Changing a nanobody's side chains against a DUF1492 domain-containing protein

Our target is a DUF1492 domain-containing protein from Eubacteriales, and our binder is a nanobody; residues in both are numbered sequentially along the chains shown.

The target sequence is: MSDVIGTLERARTMELEISTQVEHIERLHRIANRAQNSSAYAQEVVNKLARLERQLNDDIDRMCDAKADALRYISYLSGEERSVIEGYYILAKSWQQLSYDLYMSERRVYMLRKSGLNKLLERFGGDFPGYGGISAAAR

The starting nanobody, our first reference, is: QVQLVESGGGLVQSGDSLRLSCTASGRTSNIKLMGWYRQAPGKRRELVADILGDRDTDYADSVKGRFTISRDNTKDTVYLQMNSLKPEDTAVYYCNADDSTNFEQYWGKGTQVTVSS

The two are predicted to dock like this:
């Protein structure tokens, strides 16, 4: 996988992981609110929250760096291709969610993603997979 | 790695039918788009038909109403039913598959279709 695709995928993966961590922390805050009558249990939850929040802060810093790297590539694109690529990799939307959000068919979203990624690979990837070739064995 | 094997080409007369098949093998779990291209002597390769998933099809204008693409999702096989063949359909027909995860394309070796008057 080229450095371009890997950079884009890292941004998406970190967004999804951080979203999961935020949901977990919010659940623990609700538990702490309900457990006001038990100081030992409340302290255990507070300690767990402190650890998770430190980890989340570190992960957010790394995610911001990963998104910045991805956006440098994505900035080469414009229009509908950029909307689809940014929505998928930066906002971590699914193909179906992009279809609904952008008022596009799933085929249109698929073709715009494919076209956008091929442009990025042509510009930045060094290899040129999928263009002009009759056999896939060259990769 | 994905390999594509075409079959079903041949020599037929104008008005006849042929059915092409293409079977993908290897790491096929991420192949969403498959289709057929053709190249006649002295011409550029052109899209004939493709299928995204199991039912989202697209066709070149020159073959609409005569050709039908279909897909057997359990076997990674696509078919091109070619009816009412014309001499202008004469070409090498190539199977194509797109790997949605790695953003790579795969091509078959091609199968010759020749339509005589």
């Amino acid at each position: 996988m080229s450095d371009v695709i890997g950079t884009l995928e890292r941004a998406r993966t970190m967004e999804l992981e951080i979203s999961t961590q935020v949901e977990h922390i919010e659940r623990l805050h609700r538990i702490a609110n309900r457990a006001q009558n038990s100081s030992a249990y409340a302290q255990e939850v507070v300690n767990k929250l402190a650890r998770l929040e430190r980890q989340l802060n570190d992960d957010i810093d790394r995610m911001c760096d990963a998104k910045a790297d991805a956006l440098r590539y994505i900035s080469y694109l414009s229009g509908e291709e950029r909307s689809v690529i940014e929505g998928y990799y930066i906002l971590a939307k699914s193909w179906q969610q992009l279809s609904y959000d952008l008022y596009m068919s799933e085929r249109r979203v698929y073709m715009l993603r494919k076209s956008g990624l091929n442009k990025l690979l042509e510009r930045f990837g060094g290899d040129f997979p999928g263009y002009g070739g009759i056999s896939a064995a060259a990769r | 790695q994905v390999q594509l094997v075409e079959s079903g080409g041949g020599l037929v007369q104008s008005g006849d039918s042929l059915r092409l098949s293409c079977t993908a093998s290897g790491r096929t779990s991420n192949i969403k788009l498959m289709g057929w291209y053709r190249q006649a002597p002295g011409k550029r390769r052109e899209l004939v038909a493709d299928i995204l998933g199991d039912r989202d099809t697209d066709y070149a204008d020159s073959v609409k109403g005569r050709f039908t693409i279909s897909r057997d999702n359990t076997k990674d096989t696509v078919y091109l039913q070619m009816n009412s063949l014309k001499p202008e359909d004469t070409a090498v027909y190539y199977c194509n598959a797109d790997d949605s995860t790695n953003f790579e394309q795969y091509w078959g070796k091609g199968t010759q279709v020749t339509v005589s008057s």

Every structure and every binding effect I describe comes out of a computer, and nothing here has been measured at the bench.

The first variant carries two replacements, M34R in CDR1 and E104L in CDR3. Together, M34R and E104L probably impair binding, and by a wide margin, so the reference stays as it is. In the reference, neither M34 nor E104 has a steady contact with the target. With both changed, the model no longer finds a placement it trusts. One possible reason is that a long, charged arginine fits poorly where methionine sat, but the contacts don't show this, and the pair can't be separated.

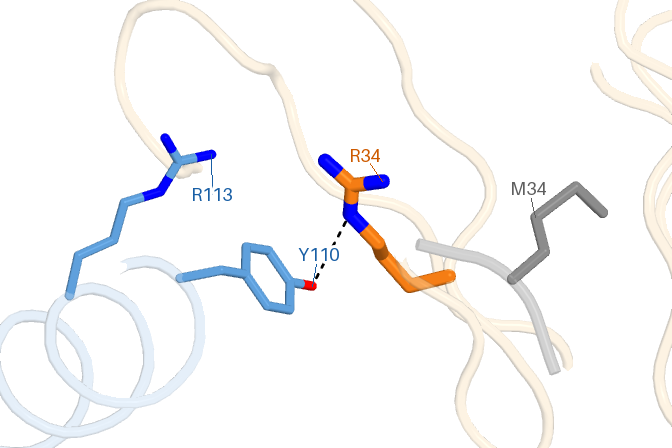
Close-up of M34R, with the old side chain in gray, the new one in orange and target residues Y110 and R113 in blue. Dashes in these pictures mark polar contacts in a single prediction; a bond that most other predictions lack is treated as absent in the text.

The next variant makes a single replacement in CDR3, D98A. D98A, applied to this binder, yields a much looser predicted binder of the target, and we keep the reference. D98 is an acid that packs against the target's K114 and forms a salt bridge with it. Alanine is small and uncharged, so it can't make that salt bridge, and the model loses a dependable pose. Since nothing else changes, the predicted loss belongs to this position. The likely reason is the missing negative charge opposite a lysine.

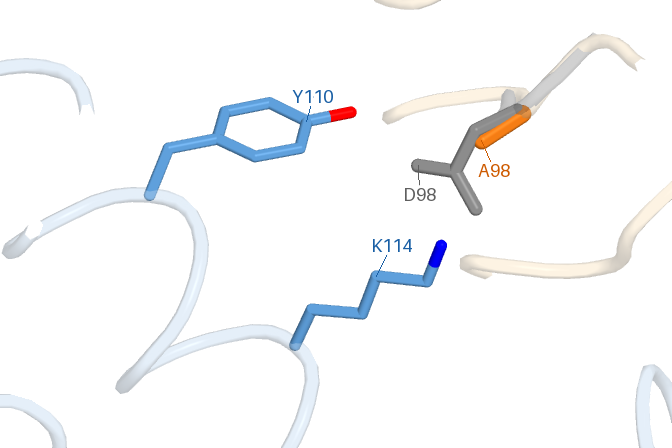
Close-up of D98A, laid onto the earlier design's pose, with target residues Y110 and K114.

Now we take D58F in CDR2 together with D98K in CDR3. Honestly, the D58F and D98K double mutant looks like a big step backward in the predictions, and the reference is unchanged. D58 only grazes the target's R107, while D98 holds the salt bridge to K114 that we have just seen. Here too the model offers no reliable placement. My inference is that a lysine at 98 would face the target's lysine and repel it, though the phenylalanine at 58 may also contribute.

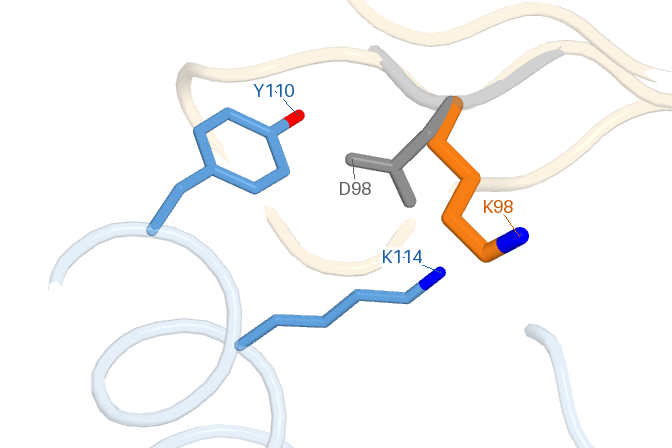
Close-up of D98K, laid onto the earlier design's pose, with target residues Y110 and K114.

The following variant combines D58N in CDR2 with N102T in CDR3. D58N and N102T together probably improve binding, and both carry forward into a new reference. The direct contacts change little. N58 still makes only a light contact with R107, as D58 did. At 102, a slight touch on the target's M1 becomes a slight touch on its I5. The whole pose shifts as well, and these contacts don't explain the predicted gain. Nor can we say which of the two replacements earns it.

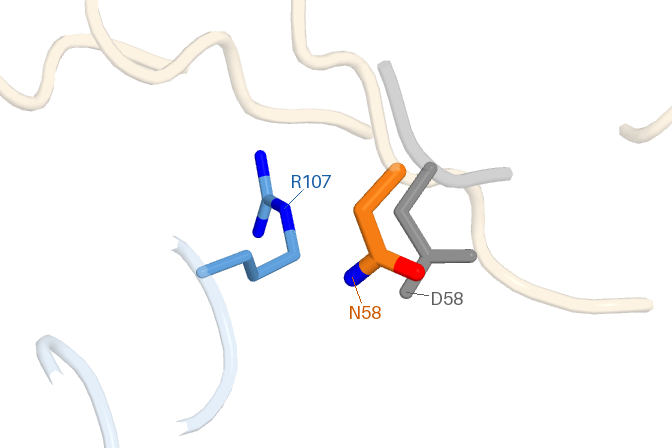
Close-up of D58N beside target residue R107.

On that new reference we make one replacement in CDR3, T101I. T101I, applied to this binder, yields a tighter predicted binder of the target, so I101 is carried forward. T101 had a hydrogen bond from its backbone to the target's R113. That bond is absent in the new model, and the I101 side chain packs against E9 instead. Next door, T102 now packs on I5, while D98 no longer packs on K114. A plausible reason for the gain is that isoleucine is larger and greasier than threonine, and so has more surface to bury.

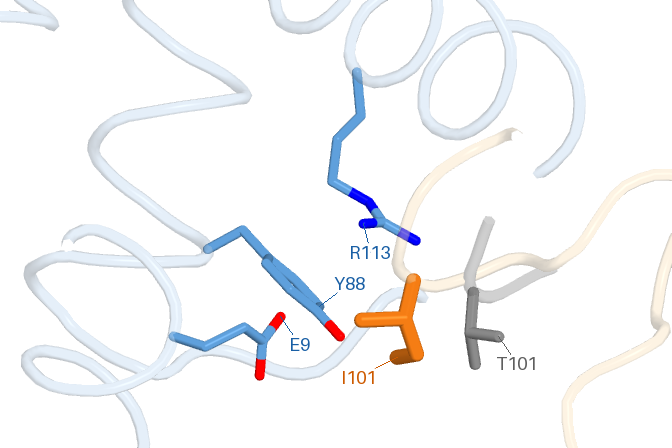
Close-up of T101I, with target residues E9, Y88 and R113.

Next come two CDR2 replacements, L52V and N58I. Honestly, the L52V and N58I double mutant looks like a severe step backward by prediction, and the reference holds. L52 packs on three target residues, W95, R107 and Y110, whereas N58 only brushes R107. The variant gives no placement worth trusting. Valine is still hydrophobic but shorter than leucine, so it may fill this spot less well. Isoleucine at 58 also swaps a polar side chain for a greasy one near an arginine, and the two effects can't be told apart.

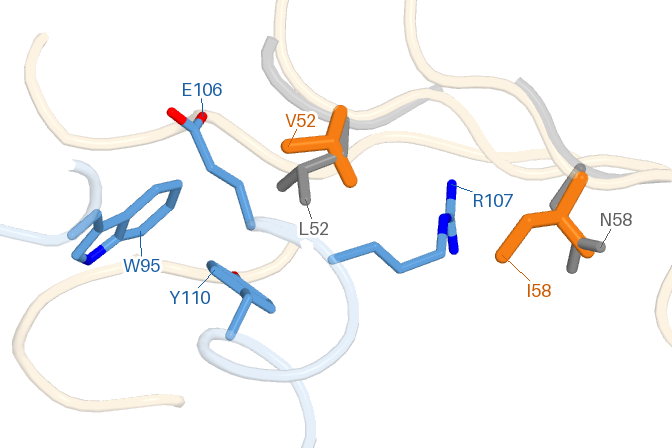
Close-up of L52V and N58I, laid onto the earlier design's pose, with target residues W95, E106, R107 and Y110.

The next variant has two CDR3 replacements, D98E and F103I. D98E and F103I together probably improve binding, and both join the reference. D98 had a salt bridge with K114. E98 keeps it, packs on both K114 and Y110, and adds a hydrogen bond to Y110. F103 packed on Y110, R113, K114 and L117; I103 gives up the first two and reaches N118 and L121 instead. Elsewhere, I101 regains the backbone hydrogen bond to R113, and T102 moves its packing from I5 to M1. Glutamate's extra length may help it meet both partners, but the pair shares the credit.

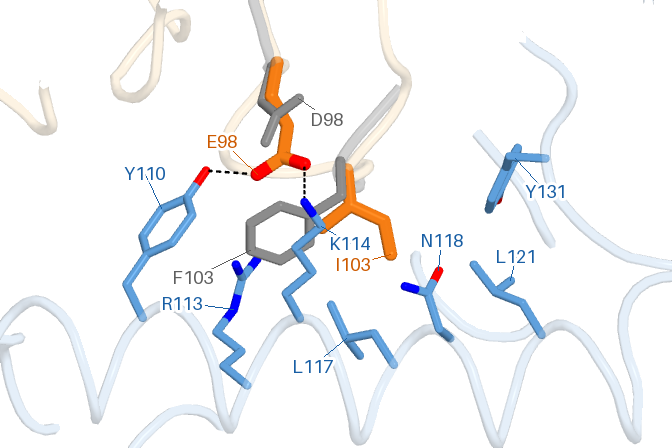
Close-up of D98E and F103I, with target residues Y110, R113, K114, L117, N118, L121 and Y131.

Staying in CDR3, we try E98L with D99S. E98L and D99S, applied to this binder, yield a far looser predicted binder of the target, and the reference stands. E98 has its salt bridge to K114 and its hydrogen bond to Y110, while D99 merely touches Y110. Leucine can pack, but it can form neither of those polar contacts, and no convincing pose remains. The lost charge at 98 is the likelier reason, given what D98A did alone, although D99S may add to the damage.

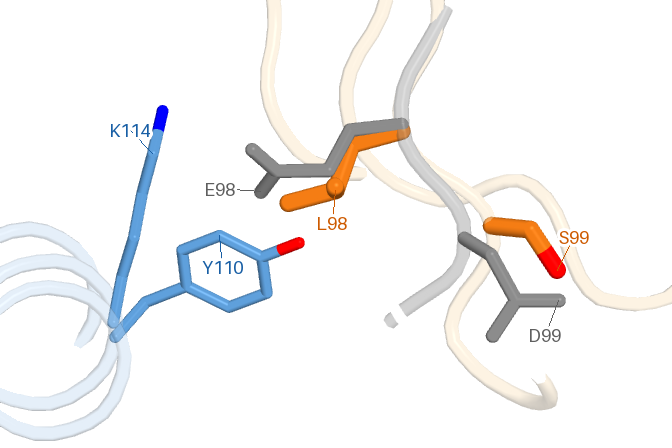
Close-up of E98L and D99S, laid onto the earlier design's pose, with target residues Y110 and K114.

We return to CDR2 for a single replacement, T57S. Honestly, the T57S mutant looks like a wash in the predictions, so the reference isn't updated. T57 lightly touches R107, and S57 does the same. Serine keeps the hydroxyl and drops only a methyl group, which probably matters little for a side chain with so slight a contact.

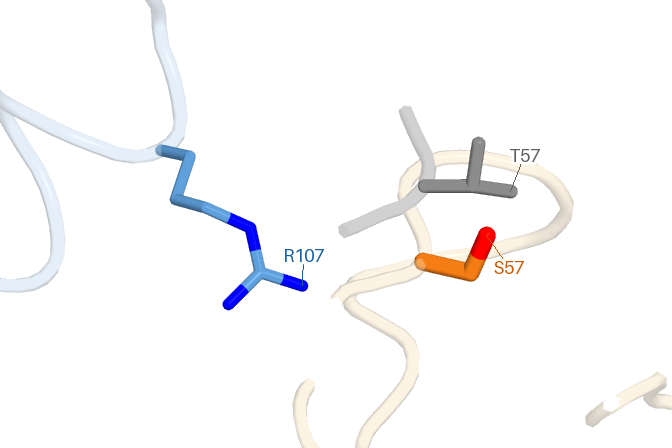
Close-up of T57S beside target residue R107.

The next variant changes two neighbors in CDR3, I101Q and T102W. I101Q and T102W together probably impair binding, and we keep the reference. Q101 still packs on E9 and still has the backbone hydrogen bond to R113. T102 packed on M1, whereas W102 packs on I5 and G6. Other contacts disappear: K32 leaves Y110, and I103 leaves N118 and L121. Tryptophan is much bulkier than threonine, so it may be disturbing its neighbors, but a contribution from glutamine can't be excluded.

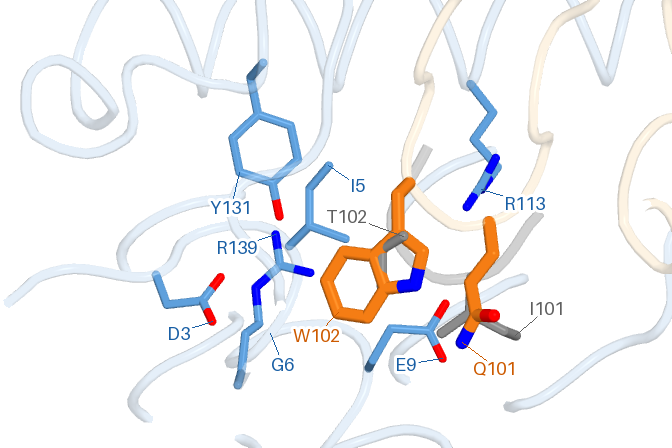
Close-up of I101Q and T102W, with target residues D3, I5, G6, E9, R113, Y131 and R139.

Another CDR3 pair follows, E98S and I101N. E98S and I101N, applied to this binder, yield a much looser predicted binder of the target, and the reference remains. The first removes the acid that pairs with K114. The second replaces a greasy side chain that packs on E9 with a smaller, polar one. The model can't settle on a believable pose. Serine is polar but uncharged, so the missing salt bridge is again a reasonable suspect, with I101N possibly sharing the blame.

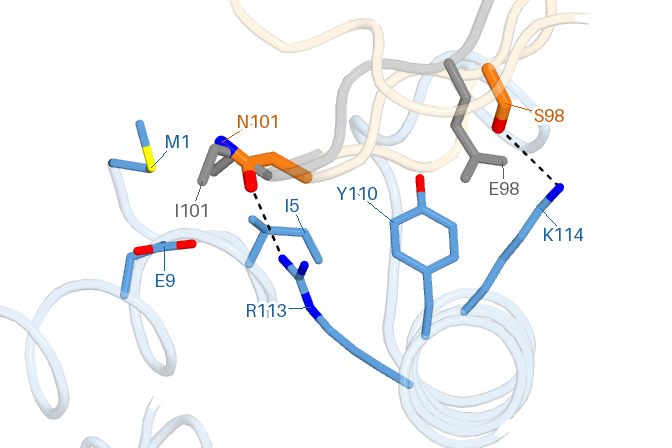
Close-up of E98S and I101N, with target residues M1, I5, E9, Y110, R113 and K114.

Now we put aspartate back at 98 and change its neighbor two along: E98D with T102N. Honestly, the E98D and T102N double mutant looks like a large step backward by prediction, and neither replacement is kept. D98 retains the salt bridge to K114 and the hydrogen bond to Y110 but loses the packing on both. N102 only skims I5, where T102 packed on M1. In addition, L33 loses M111, and I101 loses both E9 and its backbone bond to R113. Aspartate is a shorter acid, which may explain the lost packing at 98, but not necessarily the wider losses.

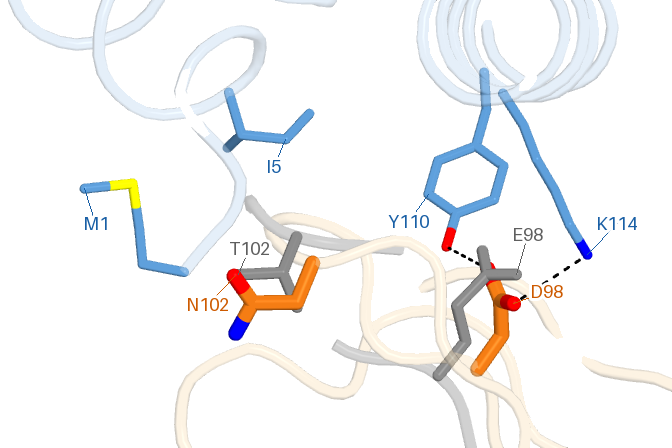
Close-up of E98D and T102N, with target residues M1, I5, Y110 and K114.

Next is a single CDR3 replacement, D99G. D99G probably impairs binding, and D99 stays in the reference. Both D99 and G99 touch Y110 only lightly, so the direct contact hardly changes. What goes missing is next door, where S100 no longer packs on Y110. Glycine has no side chain and lets a backbone flex more, so the loop may hold S100 less firmly.

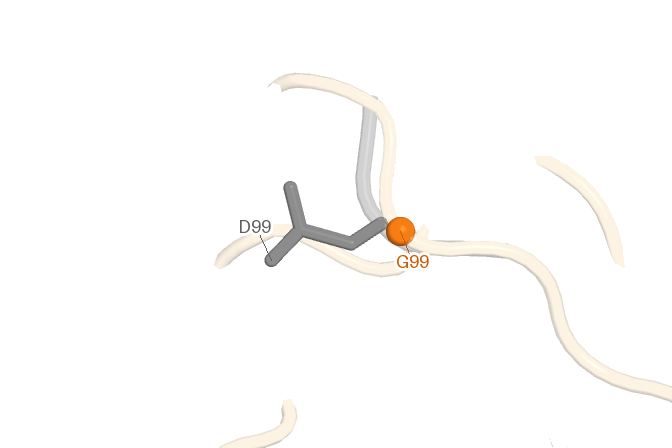
Close-up of D99G, where no target residue lies close enough to be drawn.

The next variant joins L52F in CDR2 to E98H in CDR3. L52F and E98H, applied to this binder, yield a far looser predicted binder of the target, and the reference is unchanged. F52 packs on R107 and Y110, as leucine did, and adds E106. H98 keeps the hydrogen bond to Y110 and the packing on Y110 and K114, but not the salt bridge. The pose shifts, and K32, L33 and I101 lose their packing on Y110, M111 and E9 respectively. Losing the acid at 98 is a likely factor, though the bulkier ring at 52 may be another.

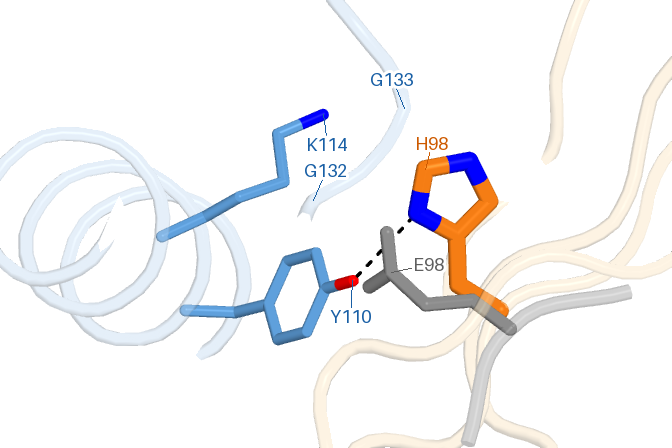
Close-up of E98H, with target residues Y110, K114, G132 and G133.

We then change 101 and 102 together once more, with I101K and T102I. Honestly, the I101K and T102I double mutant looks like a step backward in the predictions, and the reference stays put. K101 keeps both the packing on E9 and the backbone bond to R113. I102 packs on M1, as threonine did, and also on I5. Yet L33 loses M111, and I103 loses N118 and L121. The contacts at the two changed positions don't explain the drop; the losses lie elsewhere.

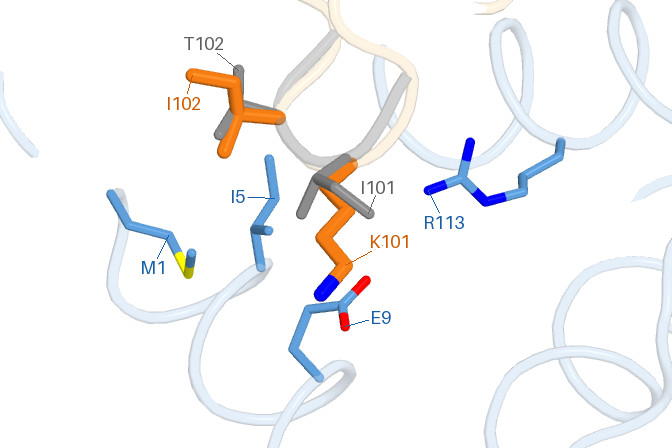
Close-up of I101K and T102I, with target residues M1, I5, E9 and R113.

That leaves the reference with D58N, D98E, T101I, N102T and F103I as the best design overall, predicted to bind far better than the starting nanobody. Its sequence is: QVQLVESGGGLVQSGDSLRLSCTASGRTSNIKLMGWYRQAPGKRRELVADILGDRDTNYADSVKGRFTISRDNTKDTVYLQMNSLKPEDTAVYYCNAEDSITIEQYWGKGTQVTVSS

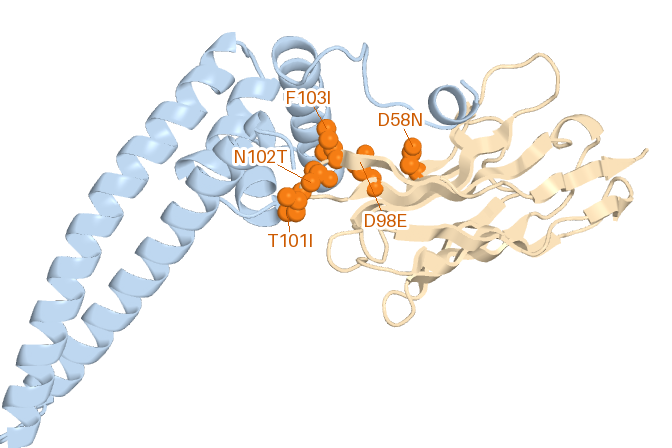
The whole final complex, with the target in pale blue, the binder in pale orange and the side chains that differ from the start as orange spheres.

So what does this target want from a binder? The predictions favor an acid at 98, facing K114. Alanine alone is costly there, and lysine, leucine, serine and histidine all appear in poor variants. Glutamate looks better than aspartate, but each comparison includes a second change. At 101, isoleucine beats threonine on its own, and the polar or charged alternatives fare poorly in pairs. Threonine at 102 is the safe choice, since tryptophan, asparagine and isoleucine each come with a predicted loss. Isoleucine at 103 reaches a greasy stretch around L117 and L121.

In CDR2, leucine at 52 suits R107 and Y110, and both valine and phenylalanine sit in failing pairs. D50 and D56 form salt bridges with R107 and were never varied, so keeping them is sensible rather than proven. Asparagine at 58 is favored, while 57 tolerates serine. Keep D99 too, as glycine there is predicted to hurt. Above all, avoid removing the negative charge that meets K114, and be wary of bulk at 102.